# A minibinder against a Streptomyces DUF2188 domain-containing protein

The target was a DUF2188 domain-containing protein from Streptomyces.

Target sequence: MKYRVDIPTRDKATGARGWQCLVVTATVSREARELALAEAGDLAAVRHRRDADLVLDDPARPLQVWDVTRR

Starting binder: DKIPRPANPAPARARARRVGRGYLLVARAGDLTTELRVEPISTPGWARVELKRRDSDGGEYGYSYEVPAPSEAALRRVLREAARRFDFIIEDQ

Predicted complex (target, then binder):
């Protein structure tokens, strides 16, 4: 299945709150969250955000996950 | 073994389309669609900037953040700054 995962972030330099969003292929939502967190560090994701230095906004904040297999 | 490394993406030319209370810039290059959206959000005086990239294989990266935009003039400044940051050249009408 394909999942969209939204990772809540804060920019270390500016303090701006936001999201890093990825589409990943996984079997269940827990796996999708893990893959998205790992892929957010990939070069392509870092370049997409123009090297913005991001941290998780609030560790208590849940990652939002949607099944997007169908279009 | 000598492969040129790609530099930052070349700037994309796009018209700023008014969408609702916000703006949208769209660029296409091959299978890649890149969208820059700037729109007011429910928190008064704030806007969201969203950069989304999608390819034909269903791959997608999105990056968004919220910034102050307390007026229409401020919202247009946010759009111009975001366009510069994300390598869009805004074409006039």
């Amino acid at each position: 299945m394909k999942y969209r995962v939204d990772i809540p972030t804060r920019d270390k330099a500016t303090g701006a709150r936001g999201w890093q969003c990825l589409v990943v292929t996984a079997t269940v939502s827990r796996e999708a969250r893990e893959l998205a967190l790992a892929e957010a560090g990939d070069l392509a994701a870092v370049r997409h955000r123009r090297d913005a230095d991001l941290v998780l906004d609030d560790p208590a904040r849940p990652l939002q996950v949607w099944d997007v297999t169908r279009r | 073994d000598k492969i040129p490394r790609p530099a930052n993406p070349a700037p994309a030319r796009a018209r700023a389309r008014r969408v609702g209370r916000g703006y949208l810039l769209v660029a296409r290059a091959g299978d890649l669609t890149t969208e820059l959206r700037v729109e007011p959000i429910s928190t008064p005086g704030w806007a969201r900037v969203e950069l989304k990239r999608r390819d034909s294989d269903g791959g997608e990266y999105g990056y968004s953040y919220e910034v102050p935009a307390p007026s229409e003039a401020a919202l247009r400044r946010v759009l111009r700054e975001a366009a510069r940051r994300f390598d869009f050249i805004i074409e006039d009408q």

All structures and effects on binding were computed from a model's assessment of the interface, and none was measured.

## The N-terminal loop and the pairing strand

The first design carried R5I, in the binder's N-terminal loop, where the arginine had no lasting contact with the target. For this binder, the predicted association was favored over that of the start, and it became the running best. I5 only grazed target L43 and R47, too lightly to explain the gain.

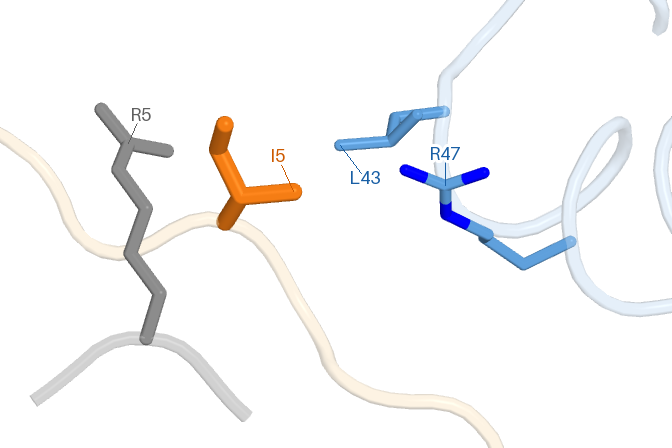
R5I near target L43 and R47, with the old binder laid onto the new pose, the old side chain gray, the new one orange and target residues blue. The close-ups each come from a single predicted structure, whose polar contacts are dashed; a bond that most other predictions lack is treated as absent in the text.

The next design combined D1S and Y61L. Binder D1 had no stable partner, while Y61, on the strand that paired with the target's sheet, lay against target L22, A44, A45 and H48. When both mutations were introduced, the complex was predicted to be tighter, and both were carried forward. S1 remained free, whereas L61 packed against target L22, A45 and H48 and added a backbone hydrogen bond to H48. Leucine may have fitted this largely nonpolar patch better than the bulkier tyrosine, although its effect was not isolated.

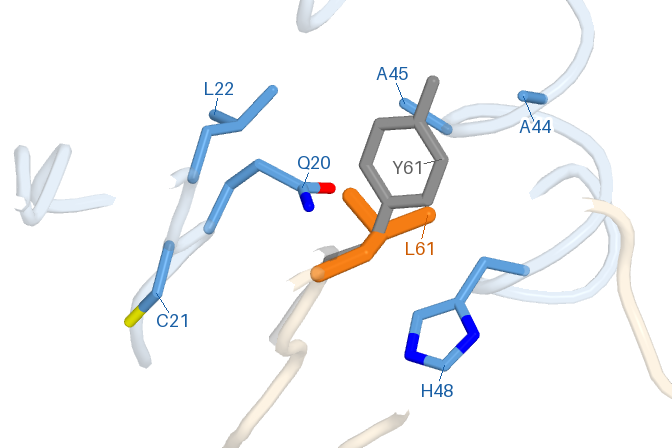
Y61L among target L22, A44, A45 and H48.

Farther along that strand, Y65D replaced a tyrosine that only brushed target A16, R17 and G18. With this mutation applied, contact with the target was expected to weaken greatly, and the tyrosine stayed. The variant could not be placed reliably on the target. The light contacts did not account for such a loss, but aspartate is a poor strand former and may have unsettled the pairing strand.

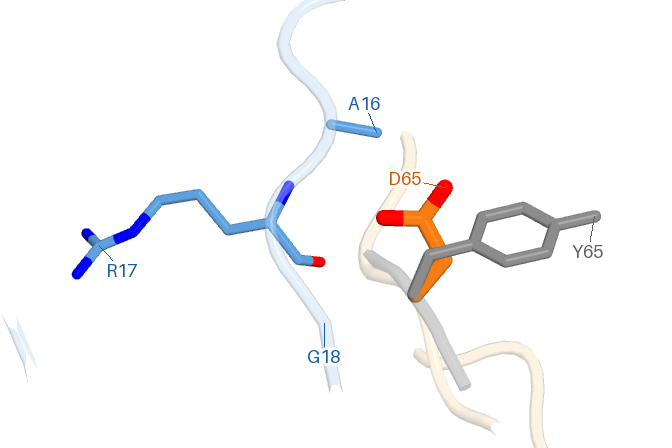
Y65D beside target A16, R17 and G18, with the variant laid onto the earlier design's pose.

## Target R50 and the binder's loops

N8Q and F86Q came together. Binder loop residue N8 lightly touched target R50, while F86, in the binder's helix, packed against that arginine and made a backbone hydrogen bond to it. For the binder carrying both, the predicted association was strongly disfavored relative to the running best. Q8 kept the light touch and Q86 the hydrogen bond, but the packing disappeared, as did the backbone hydrogen bonds from binder L51 and L61 to target H48. An aromatic ring offers arginine a broad surface to lie on, so its removal was the likelier cause, though N8Q could not be excluded.

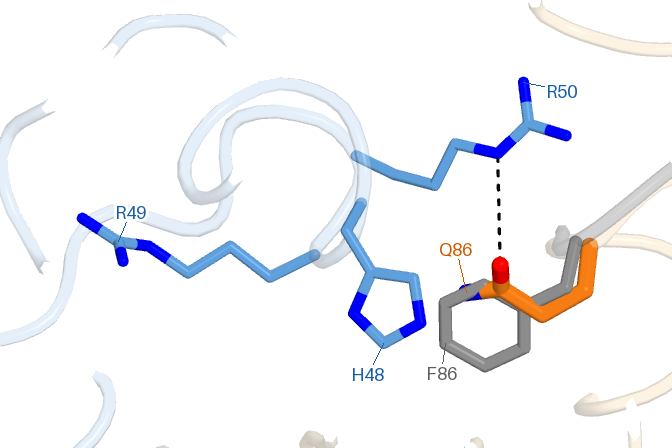
F86Q beside target H48, R49 and R50.

S56D altered a binder loop residue that had no regular target partner. When it was introduced, the modelled complex was about as tight as before, and the mutation was not kept. D56 found no partner either, which probably left its charge with little to act on.

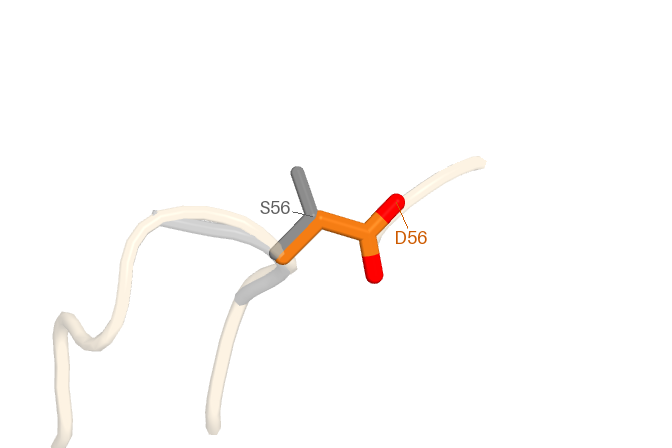
S56D, with no target residue near enough to draw.

I5L returned to the binder's N-terminal loop, where the isoleucine made no persistent contact in the running best. With leucine there, binding was expected to remain essentially unchanged, and I5 stayed. L5 did rest against target L43 and A44, but this added nonpolar contact apparently contributed little.

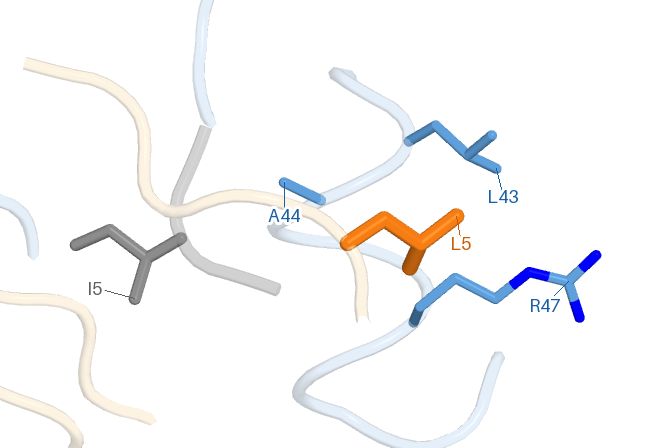
I5L near target L43, A44 and R47, with the old binder laid onto the new pose.

## The patch around target L22 and A45

One design joined L61D with S64L on the pairing strand. Binder L61 had packed against target L22, A45 and H48, and S64 had shared a backbone hydrogen bond with target W19. For this binder, the computed association was heavily disfavored relative to the running best. L64 kept its backbone bond and added packing against target W19 and C21, but D61 retained only L22. Backbone hydrogen bonds from binder positions 51 and 61 to target H48, and from binder G62 to target Q20, were lost. Placing a carboxylate in a nonpolar patch was plausibly costly, although the two mutations were not separated.

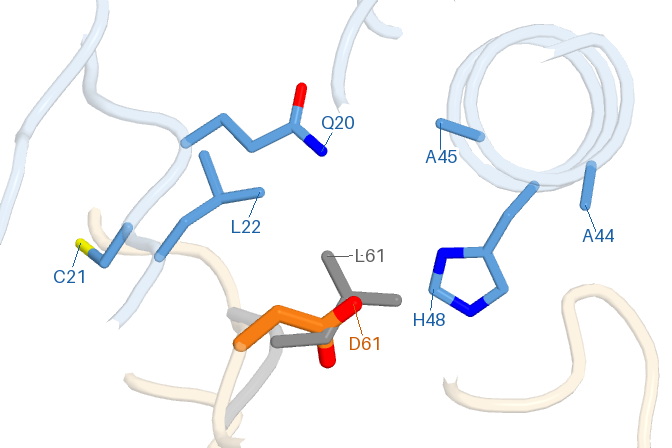
L61D among target L22, A44, A45 and H48.

L61S changed that same leucine alone, putting a small polar residue opposite target L22, A45 and H48. When it was introduced, the complex was predicted to be far weaker, and L61 was retained. No dependable bound arrangement emerged. Taken with the tyrosine, leucine and aspartate variants, this suggested that position 61 needed a substantial hydrophobic side chain to cover the patch.

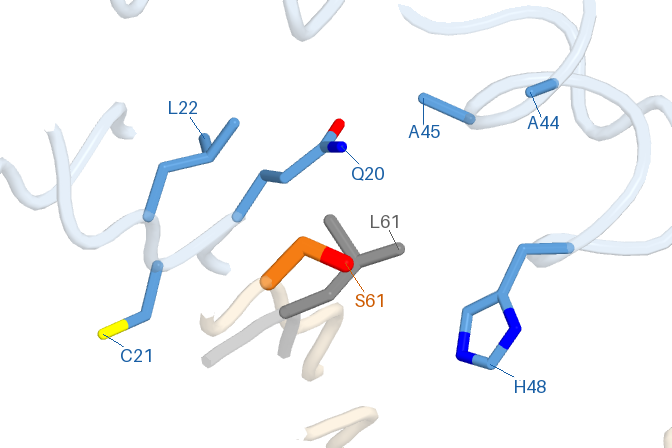
L61S with target L22, A44, A45 and H48.

## The binder's N-terminal loop and helix

I5E put a negative charge in place of the binder's loop isoleucine, which lacked a steady partner. With it applied, contact with the target was expected to persist much as before, and the running best stood. E5 also stayed unengaged, so its charge could presumably remain in water.

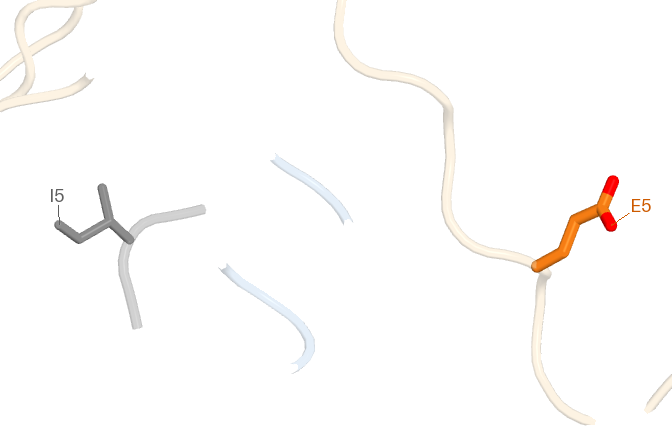
I5E, with the old binder laid onto the new pose and no target residue close enough to show.

I5V was then paired with F86D, changing both that free isoleucine and the binder ring that lay against target R50. For the binder carrying the pair, the predicted association was strongly disfavored relative to the running best. V5 grazed target A44, and D86 formed a salt bridge with target R50, but binder D87 lost its own bridge to that residue. Binder R85 also settled against R50, bringing two positive charges together. One salt bridge had seemingly just displaced another while the ring's packing was lost. Both designs lacking F86 thus fared poorly, although each held a second mutation.

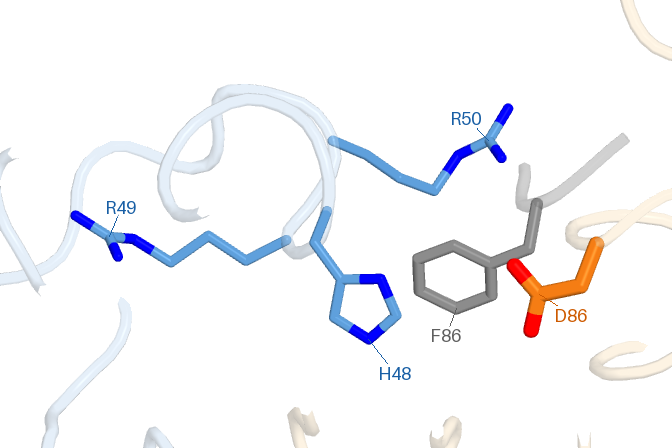
F86D beside target H48, R49 and R50.

P11R replaced a binder loop proline that made no sustained target contact. When it was introduced, the predicted stability of the complex was little different, and it was not carried forward. R11 did not engage the target. A hydrogen bond appeared between binder S1 and the backbone of target T25, without evident benefit.

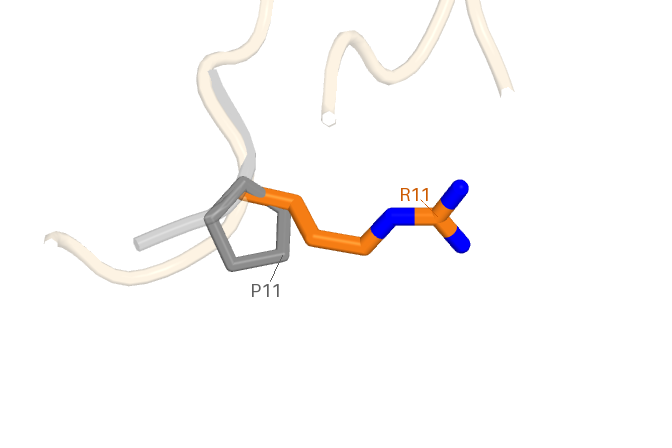
P11R, with no target residue within drawing distance.

## Target H48, C21 and the surrounding surface

L51N lay on the binder strand preceding the pairing strand, where leucine packed against target H48 and made a backbone hydrogen bond to it. With this mutation applied, binding was expected to hold about steady, and L51 stayed. N51 still packed against H48 and hydrogen-bonded to it. Binder L61 lost its backbone bond to H48, while binder Y63 and R85 gained contacts with target A52 and R50, respectively. Asparagine is similar to leucine in shape, which may have let it serve the partly polar histidine equally well.

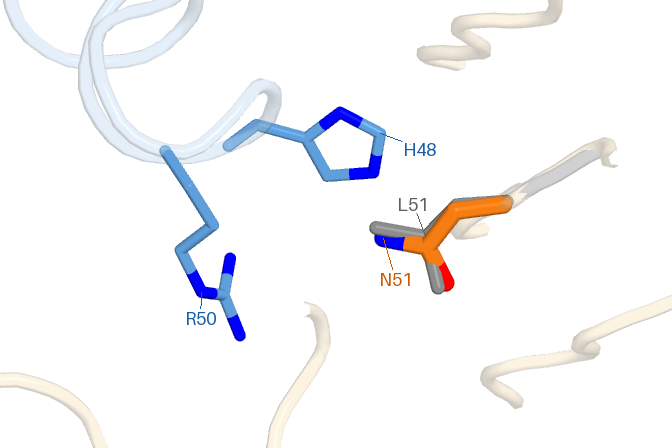
L51N beside target H48 and R50.

G62M added a side chain to the pairing strand, where the glycine's backbone had hydrogen-bonded to target Q20 and C21. For this binder, the computed association was on par with the running best, which remained in place. M62 kept the backbone pairing with C21 and packed against it, but lost the Q20 bond. Binder K52 also no longer sat close to the like-charged target R4. These small gains and losses may have cancelled.

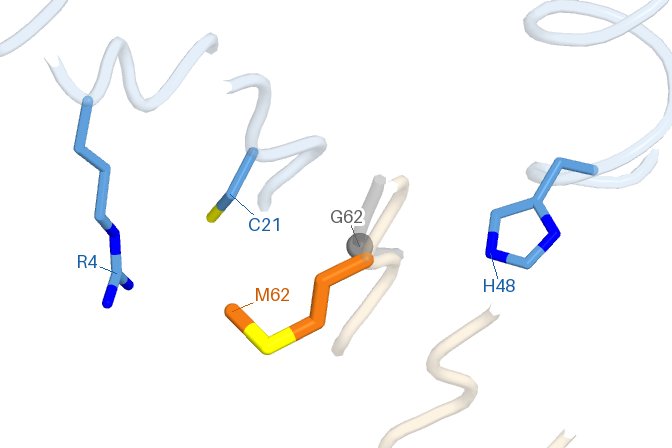
G62M with target R4, C21 and H48.

A7Q changed an alanine in the binder's N-terminal loop that had no consistent contact. When it was introduced, the modelled complex was neither clearly tighter nor weaker, and A7 stayed. The longer glutamine likewise found no partner, probably explaining the lack of effect.

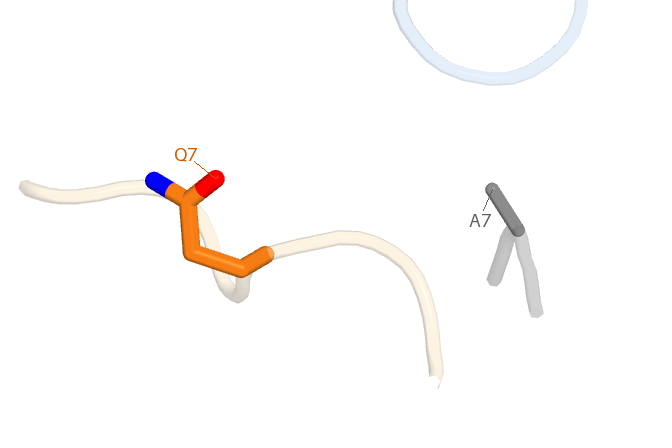
A7Q, with the old binder laid onto the new pose and no target residue near enough to appear.

D87E lengthened the acidic residue, just past the binder's helix, that formed a salt bridge with target R50. With it applied, contact with the target was expected to persist largely unchanged, and D87 was kept. E87 preserved the bridge, suggesting that the flexible arginine could meet a carboxylate at either length.

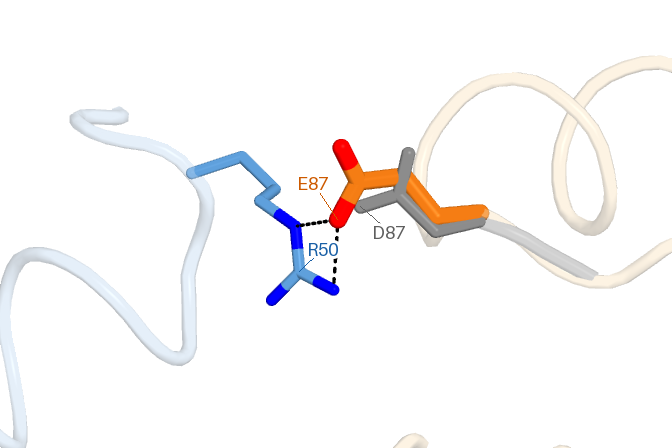
D87E beside target R50.

G62A placed a methyl group on the binder glycine that bonded to target Q20 and C21. For the binder carrying it, the predicted association was about level with the running best, and glycine stayed. A62 kept only the C21 pairing. Binder Y63 gained packing against target Q20 and A52, binder K52 moved clear of target R4, and binder L51 and L61 lost their backbone bonds to target H48. As with methionine, keeping the strands paired appeared to be enough at this position.

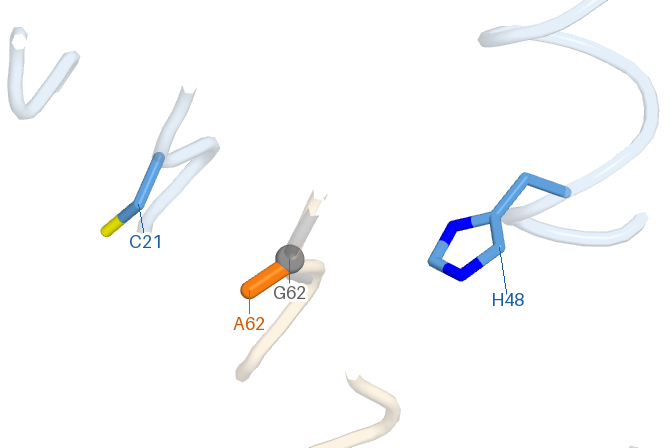
G62A beside target C21 and H48.

S1Q and L51A were made together. Binder S1 had no fixed partner, whereas L51 lay against target H48 and bonded to it through the backbone. When both were introduced, the complex was predicted to be weaker, and neither was kept. Q1 stayed free, A51 scarcely reached H48, and binder L61 lost its backbone bond to that histidine. New contacts from binder N8 to target R47 and R50 did not make up the difference. Alanine was probably too short to cover H48 as leucine and asparagine had, though its effect was not isolated.

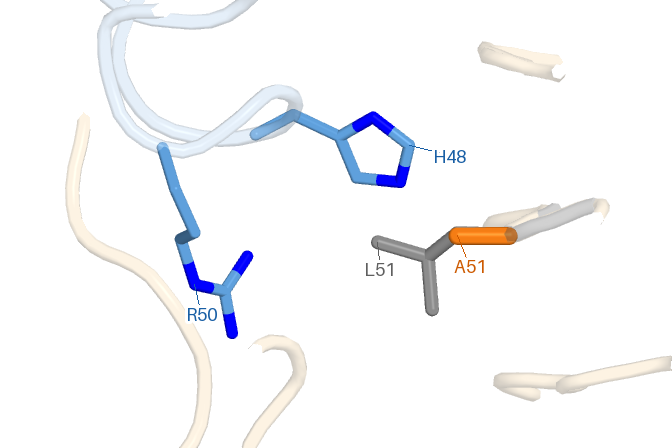
L51A beside target H48 and R50.

R53T, on the same binder strand as L51, replaced an arginine that only skimmed target A44 and H48. With it applied, contact with the target was expected to strengthen, and this design became the running best. T53 hydrogen-bonded to H48, and binder I5 now packed against target A44, R47 and H48, although binder L51 and L61 lost their backbone bonds to H48. Threonine suits a strand, and its short side chain may have both supplied a partner for the histidine and left room for the N-terminal loop.

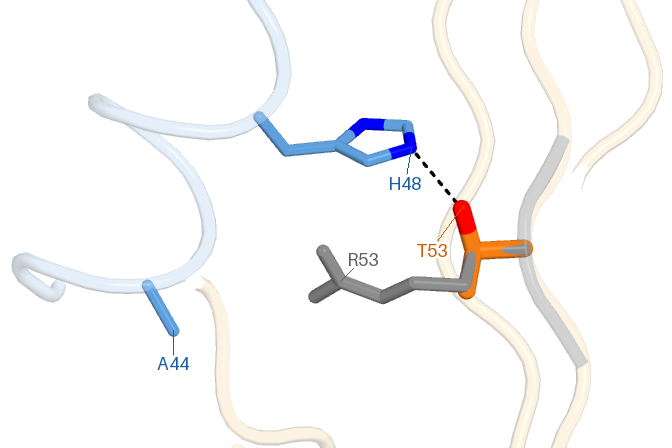
R53T beside target A44 and H48.

## The interface as a whole

The best design overall carried D1S, R5I, R53T and Y61L. It was predicted to bind far better than the start, with a confidently modelled interface.

Final binder: SKIPIPANPAPARARARRVGRGYLLVARAGDLTTELRVEPISTPGWARVELKTRDSDGGELGYSYEVPAPSEAALRRVLREAARRFDFIIEDQ

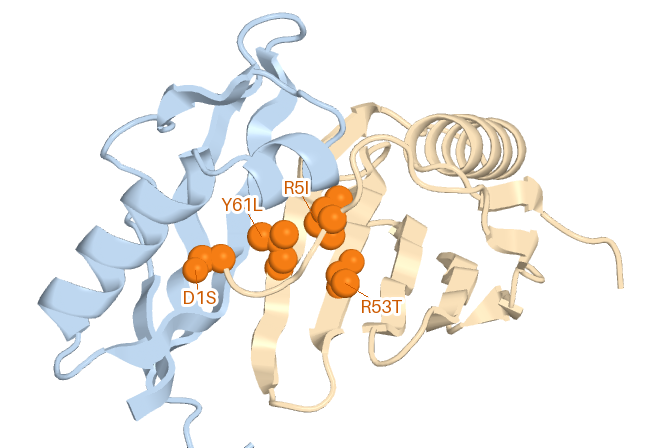
The final complex, with the target pale blue, the binder pale orange and side chains that differ from the start shown as orange spheres.

The predictions favored a binder strand whose E60, G62, S64 and E66 paired backbone to backbone with target V23, C21, W19 and R17. Along it, they favored a sizeable hydrophobic residue at 61, leucine in the best design, against target L22, A45 and H48. Binder Y63, never varied, covered target R49, A52 and L54, while position 62 accepted glycine, alanine or methionine.

Around target H48, the predictions favored threonine at binder position 53 and a side chain large enough to pack at 51, either leucine or asparagine. At target R50, they favored the ring of binder F86 together with either acidic residue at 87. Binder loop positions 7, 11 and 56 tolerated the mutations tried, and position 5 did better with isoleucine than arginine, with leucine and glutamate matching isoleucine before T53 was present.

The predictions argued most directly against serine at binder position 61 and aspartate at 65. On the less certain evidence of paired mutations, they also argued against aspartate at 61, alanine at 51, and a polar or acidic replacement for the ring at 86.